The surface covered by this antibody Fv centers on a short loop and the helix that follows it, where proline, leucine and valine form a nonpolar patch bordered by lysines. It extends onto a second helix bearing acidic side chains. The target is a UPF0033 domain-containing protein from Acetobacteraceae.

Target sequence: MRRRRRAVHHAAMSETTLDVQGLTCPLPVLKANKALRSLPPGAKLVVLATDPASVKDFQAYSRETGHALVGFSESAGLYRFTLRKREEAKDAVAEPPG

Starting heavy (HC) and light (LC) chain variable domains: VH: EVQLVQSGAEVKKPGESLKISCKGSGYNIIYHVIGWVRQMPGKGLEWMGIIFQVYSLLRYSPSFQGQVTISADKSITTAYLQWSSLKASDTAMYYCARYNVTDEMIGYDLWGQGTLVTVSS VL: DIVMTQTPLSSPVTLGQPASISCRSSQSVELEPNIYLLSWLQQRPGQPPRLLIYEASNRASGVPDRFSGSGAGTDFTLKISRVEAEDVGVYYCMQSLQHPHTFGGGTKVEIK

In silico complex, binder last:
């Protein structure tokens, strides 16, 4: 019997880190969106990326979804984004079908 | 059934503009990544770029940056590929394709029928 | 850019016999341990491309089990265990890990 996921997350205000180094559009944003869906409002997600285009992608993502982009740093080609899960909004961006 | 339906074949002269379309049948394509692929007569496939309208993500291959415009219209669920001034070298078949990114799979799993663009004097 | 190199360029095959197509990437296409963003497409004469294999080894919906994909690292193979007349066409590998997404040059499978 193969066990595959344990993605159960209990932390309310802790930081979760998502490593998307080496990945390009749309993967960093899609993985970040999936991670944010499992977080409570106000929780933070730290995203580690190397695609330079991720800077404008996460800015656009933040605008479209309402998740706040509250931190950004870059060092030696490593980009670090901190996103805060928005407070609930039922009319926000619809999730992709299936 | 889910399909990507592209606009019909075009015959154009150099210098003319053109906008071709790709529309989802059975689903709203703005919720998926749509890519454009060129195939010149008798040649292989070339990736032109992708659009993911729901998150306002847009990327071009360096070979096509500045040569074409990729866009989408949310209200009629249509993606577009557009030239402001066609060249004879733009003669090719153009495909749109869905880049499916889910937990179950990642790949270009749905392709339009293609739009043949012929540019000649 | 990740260069995708396919061999052979042409593969004439007797009906019912196997065909094997090689694809080498100039650098890793690994997304996660043992998951490769390497796809195989089939393009029959006069038709659009069709996804056969995704993530190196998974058959897409509706693809017959005579098609199989394998490989790791930078070396990948598509096999057709028993070529049928409907398998005539051009086969492409492609990577979608990095931009630009890139295709191999194609391998023409034809019946001899």

Numbering is sequential along each chain, and residues without an HC or LC label belong to the target. All structures are computed, and the consequences of each replacement are deduced from a predictive model's assessment of the interface, not measured. Each design is built on and compared with the parent, the best design up to that point.

The first design changes HC threonine 102 to serine and LC leucine 31 to isoleucine. The threonine has no consistent target contact, while the leucine rests against Leu23. Predicted affinity is essentially unchanged, and the starting sequence remains the parent. LC Ile31 still meets Leu23 and HC Ser102 stays free, consistent with two conservative replacements.

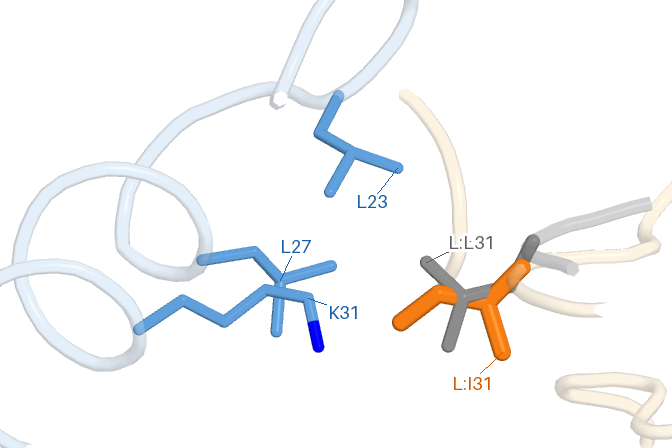
LC leucine 31 to isoleucine, with the old side chain in gray, the new one in orange, and target Leu23, Leu27 and Lys31 in blue. Here and below, any dashes link polar atoms that lie close in one sampled model; the discussion ignores those that don't recur across predictions.

HC isoleucine 106 to phenylalanine is paired with LC leucine 37 to methionine, at two positions that graze Leu27. Predicted affinity falls, and neither is kept. HC Phe106 packs against Leu27 while LC Met37 stays marginal, and the Fv shifts on the target. Accommodating the ring may cost more than its contact returns.

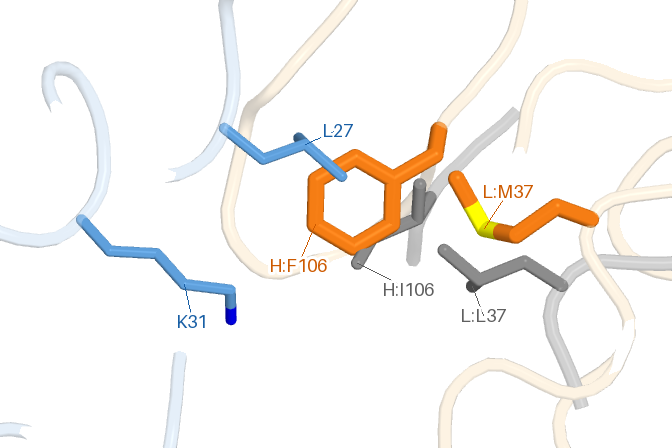
HC isoleucine 106 to phenylalanine and LC leucine 37 to methionine, near target Leu27 and Lys31.

The next design changes HC phenylalanine 52 to leucine and LC glutamine 98 to leucine. The phenylalanine lies against Leu30, and the glutamine brushes Gly22 and Thr24. Predicted affinity rises, making this the parent. Both leucines preserve those contacts, and HC Tyr55 gains packing against Asn33. A smaller nonpolar group over Leu30 may let the second heavy-chain loop settle, although either replacement could be responsible.

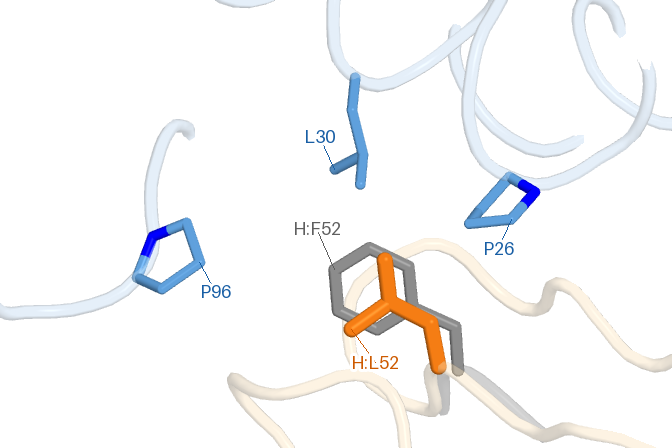
HC phenylalanine 52 to leucine, with target Pro26, Leu30 and Pro96.

Within that loop, HC tyrosine 55 to phenylalanine accompanies HC leucine 57 to isoleucine. The tyrosine hydrogen-bonds to Asn33 and also contacts Tyr61 and Thr65; the leucine covers Cys25, Pro26, Val29 and Asp57. Predicted affinity decreases, so the parent stands. HC Phe55 keeps the packing and adds Val29 but cannot form the hydrogen bond, while HC Ile57 loses Cys25 and Pro26. Both losses plausibly contribute.

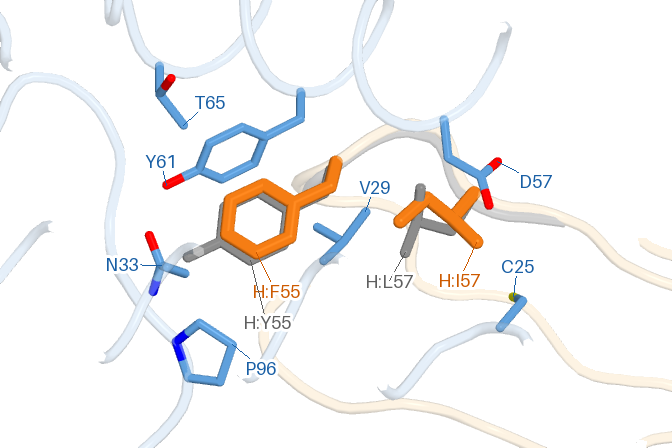
HC tyrosine 55 to phenylalanine and HC leucine 57 to isoleucine, with target Cys25, Val29, Asn33 and Tyr61.

Another design combines HC arginine 59 to lysine with HC valine 101 to tryptophan. The arginine contacts Cys25, hydrogen-bonds to the Ala53 backbone and forms a salt bridge with Asp57; the valine sits on Leu27 and Leu30. Predicted affinity is far lower, and the pair is dropped. The Fv cannot be placed reliably, so the new contacts are unknown. Tryptophan may crowd the leucines, and lysine offers fewer hydrogen-bonding options than arginine.

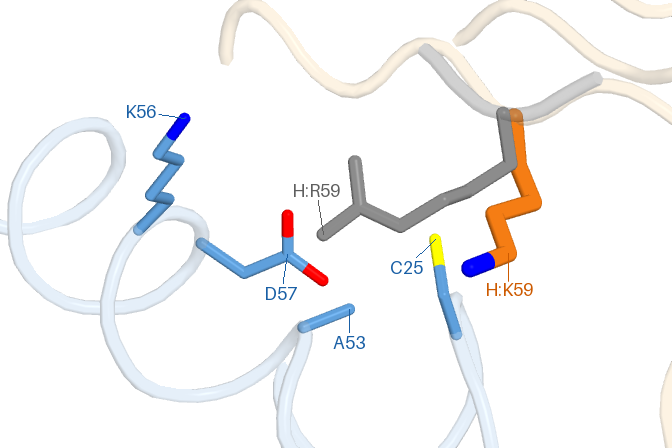
HC arginine 59 to lysine, with target Cys25, Ala53, Lys56 and Asp57.

HC valine 54 to histidine comes with LC asparagine 58 to arginine. The valine lightly touches Glu64 and Pro96, and the asparagine has no regular partner. Predicted affinity is lower, and the parent is retained. Neither new side chain adds a contact, while HC Arg59 trades its bonds to Ala53 and Asp57 for a salt bridge with Asp51. The contacts give no clear cause.

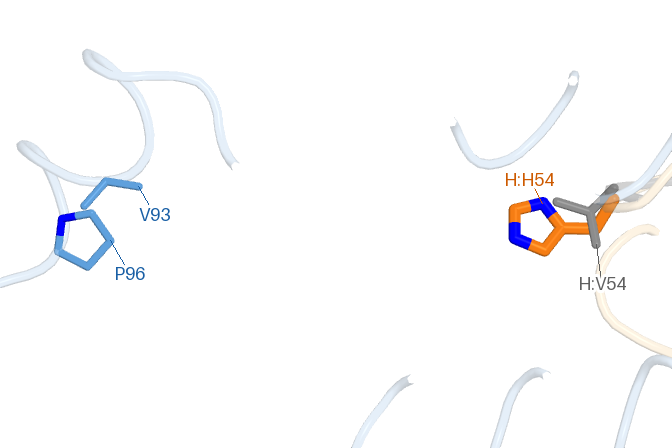
HC valine 54 to histidine, near target Val93 and Pro96.

The following replacements are HC valine 33 to proline, at a contact with Pro26, and LC serine 96 to methionine, at a position that does not engage the target. Predicted affinity holds about level, and the parent stays. HC Pro33 reaches both Pro26 and Leu30, but HC Ile50 leaves Cys25, so gain and loss may cancel.

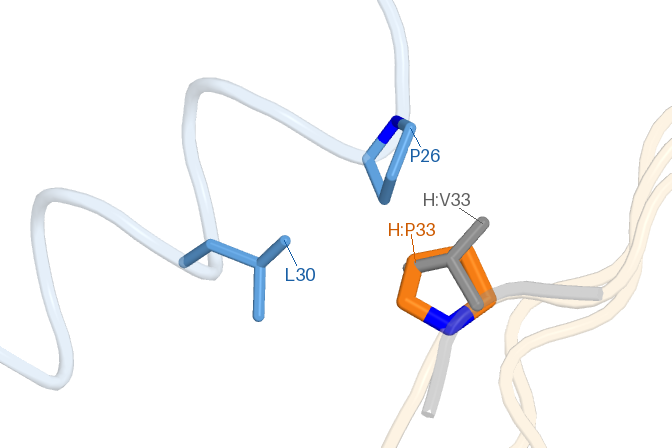
HC valine 33 to proline, with target Pro26 and Leu30.

In the third heavy-chain loop, HC asparagine 100 to leucine is combined with HC glutamate 104 to aspartate. Neither original residue contacts the target consistently. Predicted affinity increases greatly, and this design becomes the parent. HC Leu100 remains out of contact, and HC Asp104 only skims Arg2. Elsewhere, the HC Leu58 backbone gains a hydrogen bond to Lys56, and HC Arg59 moves from Asp57 to Asp51. That switch also accompanies an earlier decrease, so it is a poor explanation. An indirect effect on loop shape is possible, but the contacts do not establish one.

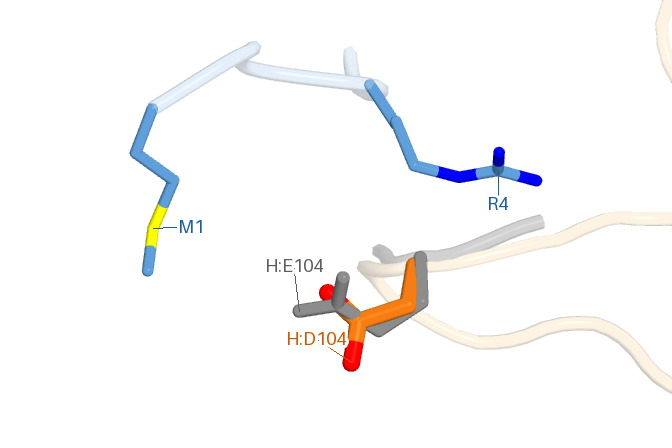
HC glutamate 104 to aspartate, near target Met1 and Arg4.

On this parent, HC threonine 102 to tyrosine joins LC isoleucine 35 to tryptophan. The threonine has no stable contact, and the isoleucine just reaches Arg2. Predicted affinity falls steeply, and both are discarded. HC Tyr102 finds Pro97, LC Trp35 finds no steady partner, and the salt bridge from LC Glu32 to Lys31 disappears. The large rings may disturb neighboring polar contacts.

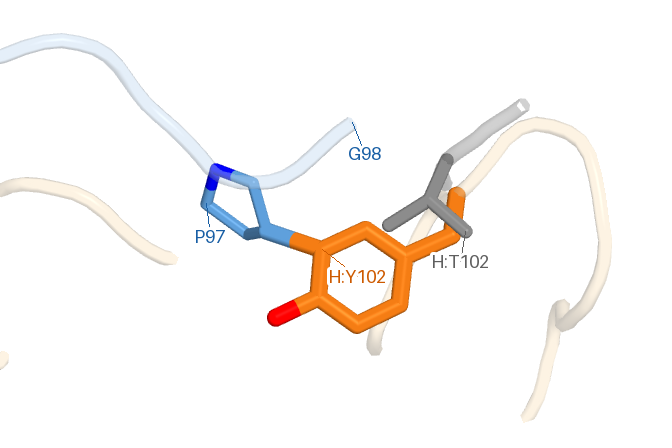
HC threonine 102 to tyrosine, near target Pro97 and Gly98.

HC tyrosine 99 to glycine is tested with LC leucine 31 to isoleucine, at contacts with Pro26 and Leu23, respectively. The design has lower predicted affinity and is set aside. HC Gly99 loses Pro26, the Fv repositions, and LC Ile31 now meets Leu27 and Lys31. Because the same isoleucine is tolerated in the first design, removal of the ring over Pro26 is the likelier cause.

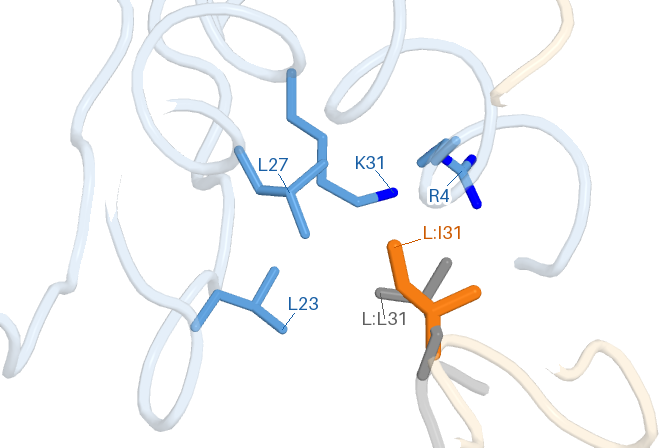
LC leucine 31 to isoleucine, with target Arg4, Leu23, Leu27 and Lys31.

A light-chain design changes LC isoleucine 35 to proline and LC leucine 97 to isoleucine. The former grazes Arg2, and the latter Leu23, Thr24 and Leu27. Predicted affinity decreases, leaving the parent in place. LC Ile97 gains a backbone hydrogen bond to Thr24, but the binding orientation changes and salt bridges from LC Glu32 to Lys31 and HC Lys74 to Glu64 break. Proline may restrict the loop that presents LC Glu32.

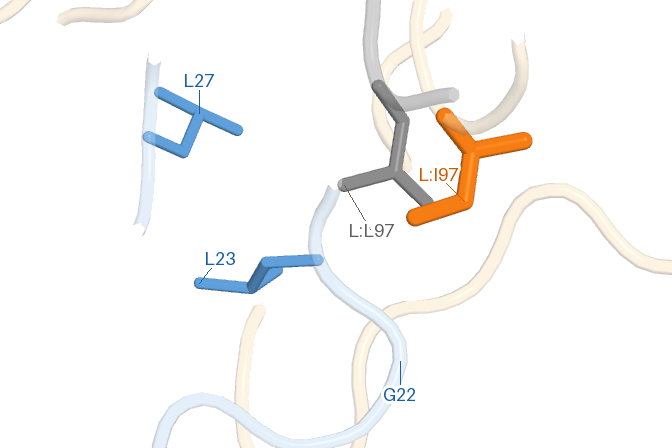
LC leucine 97 to isoleucine, with target Gly22, Leu23 and Leu27.

Next come HC arginine 59 to glutamate and HC isoleucine 106 to glutamate. In this parent the arginine contacts Cys25 and Ala53 and pairs with Asp51, while the isoleucine has no persistent contact. Predicted affinity is much lower, and neither is adopted. HC Glu59 pairs with Lys56 and HC Glu106 with Arg4, but the first lies near Asp57 and the second against Leu27. HC Ile50 and HC Tyr99 both lose Pro26. Charge repulsion and poorer nonpolar packing probably outweigh the new salt bridges.

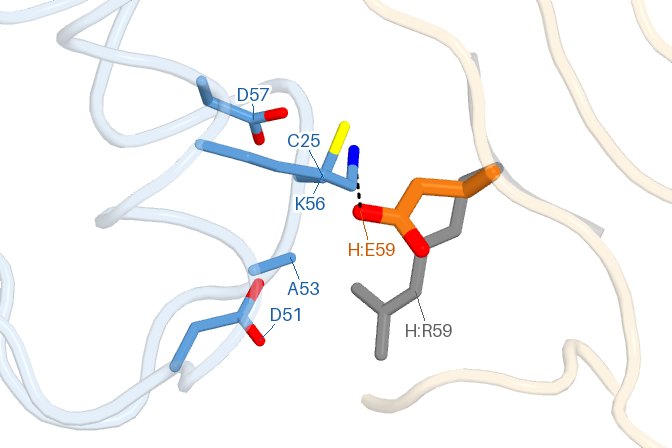
HC arginine 59 to glutamate, with target Cys25, Asp51, Lys56 and Asp57.

HC serine 56 to isoleucine is paired with LC glutamate 32 to histidine. The serine hydrogen-bonds to Glu64; the glutamate contacts Arg5 and forms a salt bridge with Lys31. A large fall in predicted affinity follows, and the parent is kept. HC Ile56 touches Glu64 without bonding to it, and LC His32 scarcely reaches Lys31. Losing polar partners on both sides of the patch is the likely reason, though their shares cannot be separated.

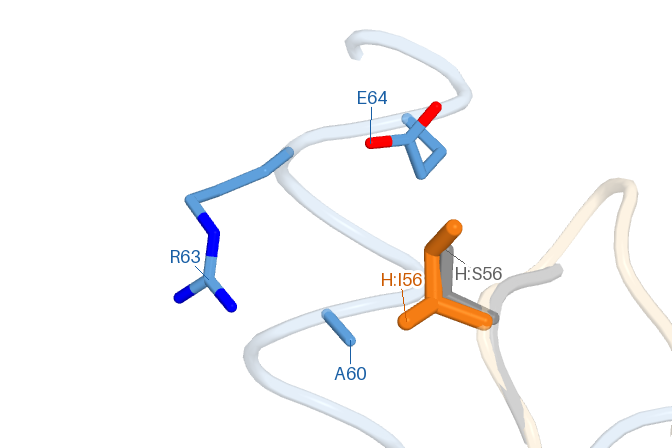
HC serine 56 to isoleucine, with target Ala60, Arg63 and Glu64.

Another design changes LC leucine 31 to tyrosine and LC leucine 98 to threonine. The first leucine rests on Leu23, and the second skims Gly22 through Thr24. Predicted affinity falls, so neither carries forward. LC Tyr31 spans Leu23, Leu27 and Lys31, hydrogen-bonding to the lysine, and LC Thr98 lies against Thr24. These richer local contacts do not explain the decrease.

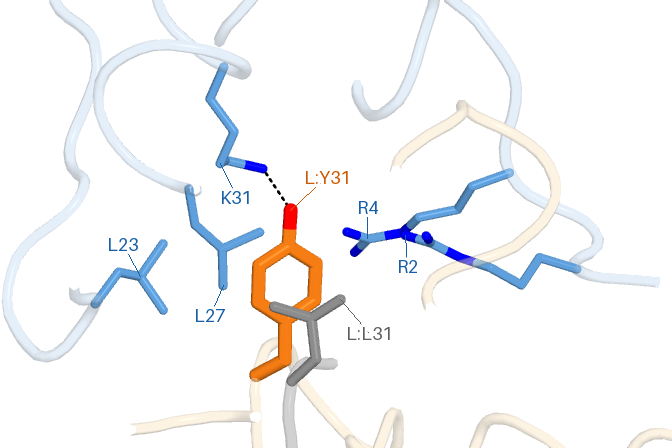
LC leucine 31 to tyrosine, with target Leu23, Leu27 and Lys31.

LC asparagine 58 to glutamine accompanies LC leucine 97 to histidine. The asparagine is unengaged, and the leucine loosely borders Leu23, Thr24 and Leu27. Predicted affinity is about the same, and the parent remains. LC Gln58 stays free, while LC His97 bonds to Thr24 through its backbone. Isoleucine makes that bond too, suggesting that it owes little to the histidine ring.

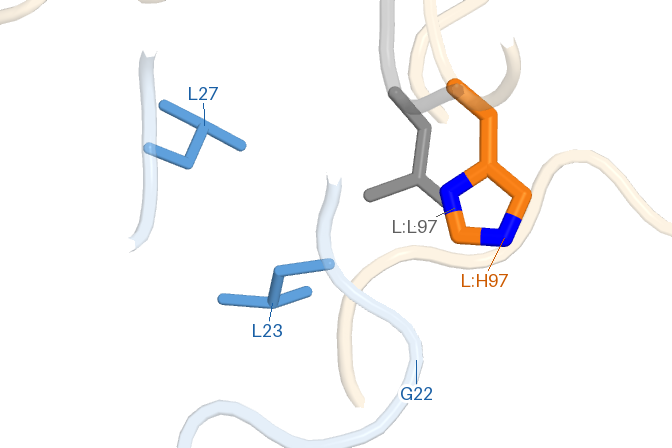
LC leucine 97 to histidine, with target Gly22, Leu23 and Leu27.

HC isoleucine 34 to threonine is combined with LC histidine 99 to threonine. The isoleucine has no regular target contact; the histidine lies against Thr24 and bonds to it through the backbone. Predicted affinity is higher, and the design becomes the parent. LC Thr99 keeps the backbone bond and adds a side-chain hydrogen bond to Thr24. A small hydroxyl-bearing residue appears to suit this loop, although HC Thr34, still out of contact, could contribute indirectly.

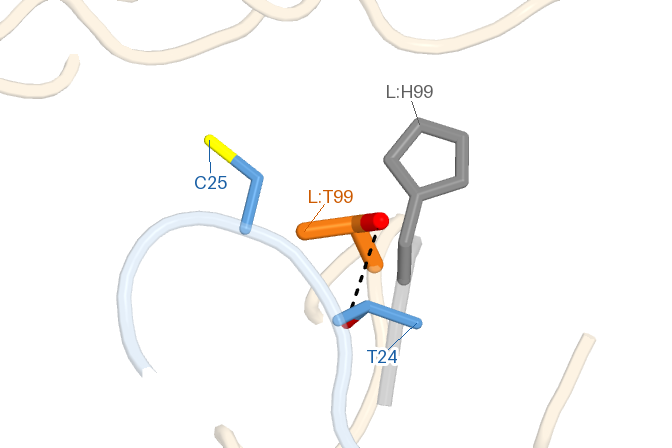
LC histidine 99 to threonine, with target Thr24 and Cys25.

The next pair is HC isoleucine 50 to phenylalanine and HC valine 54 to lysine. The isoleucine covers Cys25 and Pro26, and the valine brushes Glu64. Predicted affinity decreases, and both are dropped. HC Phe50 meets the same residues, and HC Lys54 forms no salt bridge with Glu64. The contacts leave the decrease unexplained.

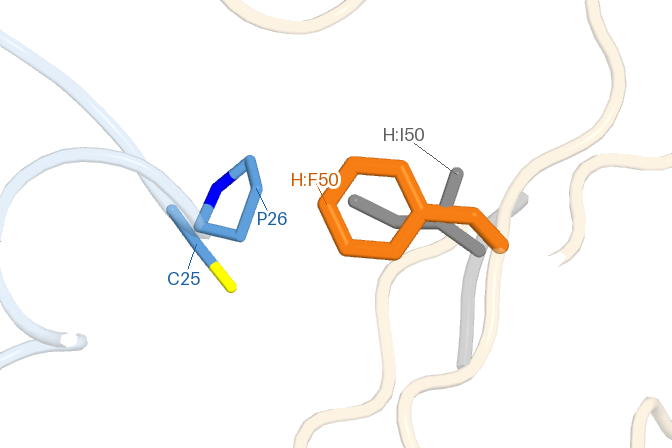
HC isoleucine 50 to phenylalanine, with target Cys25 and Pro26.

HC tyrosine 55 to methionine comes with LC leucine 97 to tyrosine. The original tyrosine sits among Val29, Tyr61, Thr65 and Pro96 and hydrogen-bonds to Asn33; the leucine grazes Leu23, Thr24 and Leu27. Predicted affinity falls sharply, and the parent stands. HC Met55 contacts Leu30, Asn33 and Tyr61 without the hydrogen bond, LC Tyr97 presses on Leu23, and the Fv moves. Together with the phenylalanine design, this suggests that the site between the helices favors tyrosine's ring and hydroxyl.

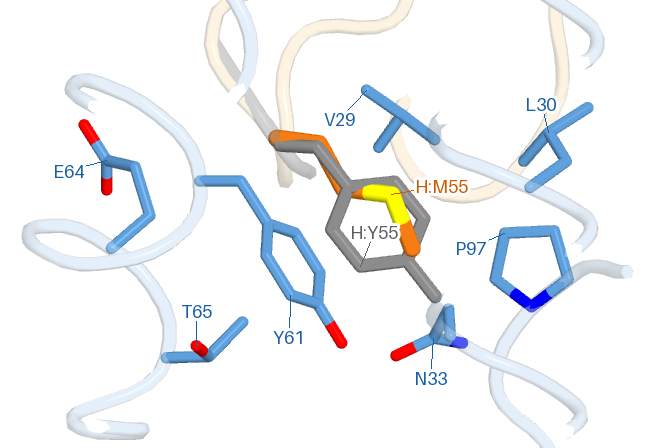
HC tyrosine 55 to methionine, with target Val29, Leu30, Asn33, Tyr61 and Thr65.

The best design overall carries HC Thr34, HC Leu52, HC Leu100, HC Asp104, LC Leu98 and LC Thr99. Its predicted affinity is far higher than that of the starting Fv, and its interface is modelled with confidence.

Final sequence: VH: EVQLVQSGAEVKKPGESLKISCKGSGYNIIYHVTGWVRQMPGKGLEWMGIILQVYSLLRYSPSFQGQVTISADKSITTAYLQWSSLKASDTAMYYCARYLVTDDMIGYDLWGQGTLVTVSS VL: DIVMTQTPLSSPVTLGQPASISCRSSQSVELEPNIYLLSWLQQRPGQPPRLLIYEASNRASGVPDRFSGSGAGTDFTLKISRVEAEDVGVYYCMQSLLTPHTFGGGTKVEIK

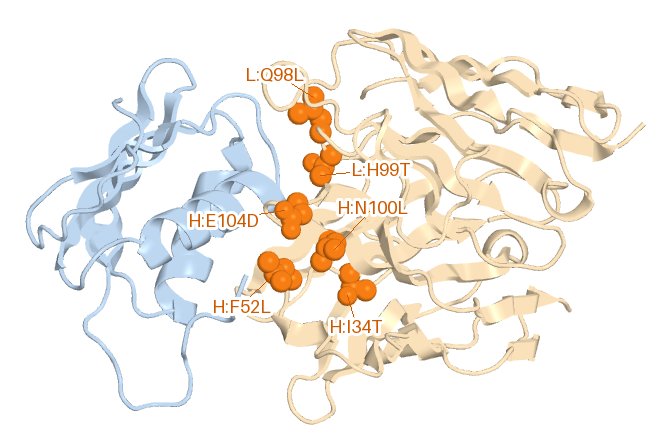
The final complex, with the target in pale blue, the binder in pale orange, and side chains that differ from the start as orange spheres.

The predictions favor a binder that covers the patch from Leu23 to Leu30 with moderately sized aliphatic side chains (HC Val33, HC Ile50, HC Leu52, HC Leu57, HC Val101 and LC Leu31), with the HC Tyr99 ring on Pro26. Around this core they favor hydroxyl groups, with HC Tyr55 bonding to Asn33, HC Ser56 to Glu64 and LC Thr99 to Thr24. Complementary charges complete the rim: HC Arg59 near Asp51 or Asp57, HC Asp103 at Lys34 and LC Glu32 at Lys31. HC Leu100 and HC Asp104 are favored as a pair despite making almost no contact.

Designs that strip away the rim's polar partners, place acids beside Asp57 and Leu27, or add bulky aromatics over the nonpolar patch have lower predicted affinity, even when they gain contacts. Because the replacements come in pairs, each single-position preference remains an inference.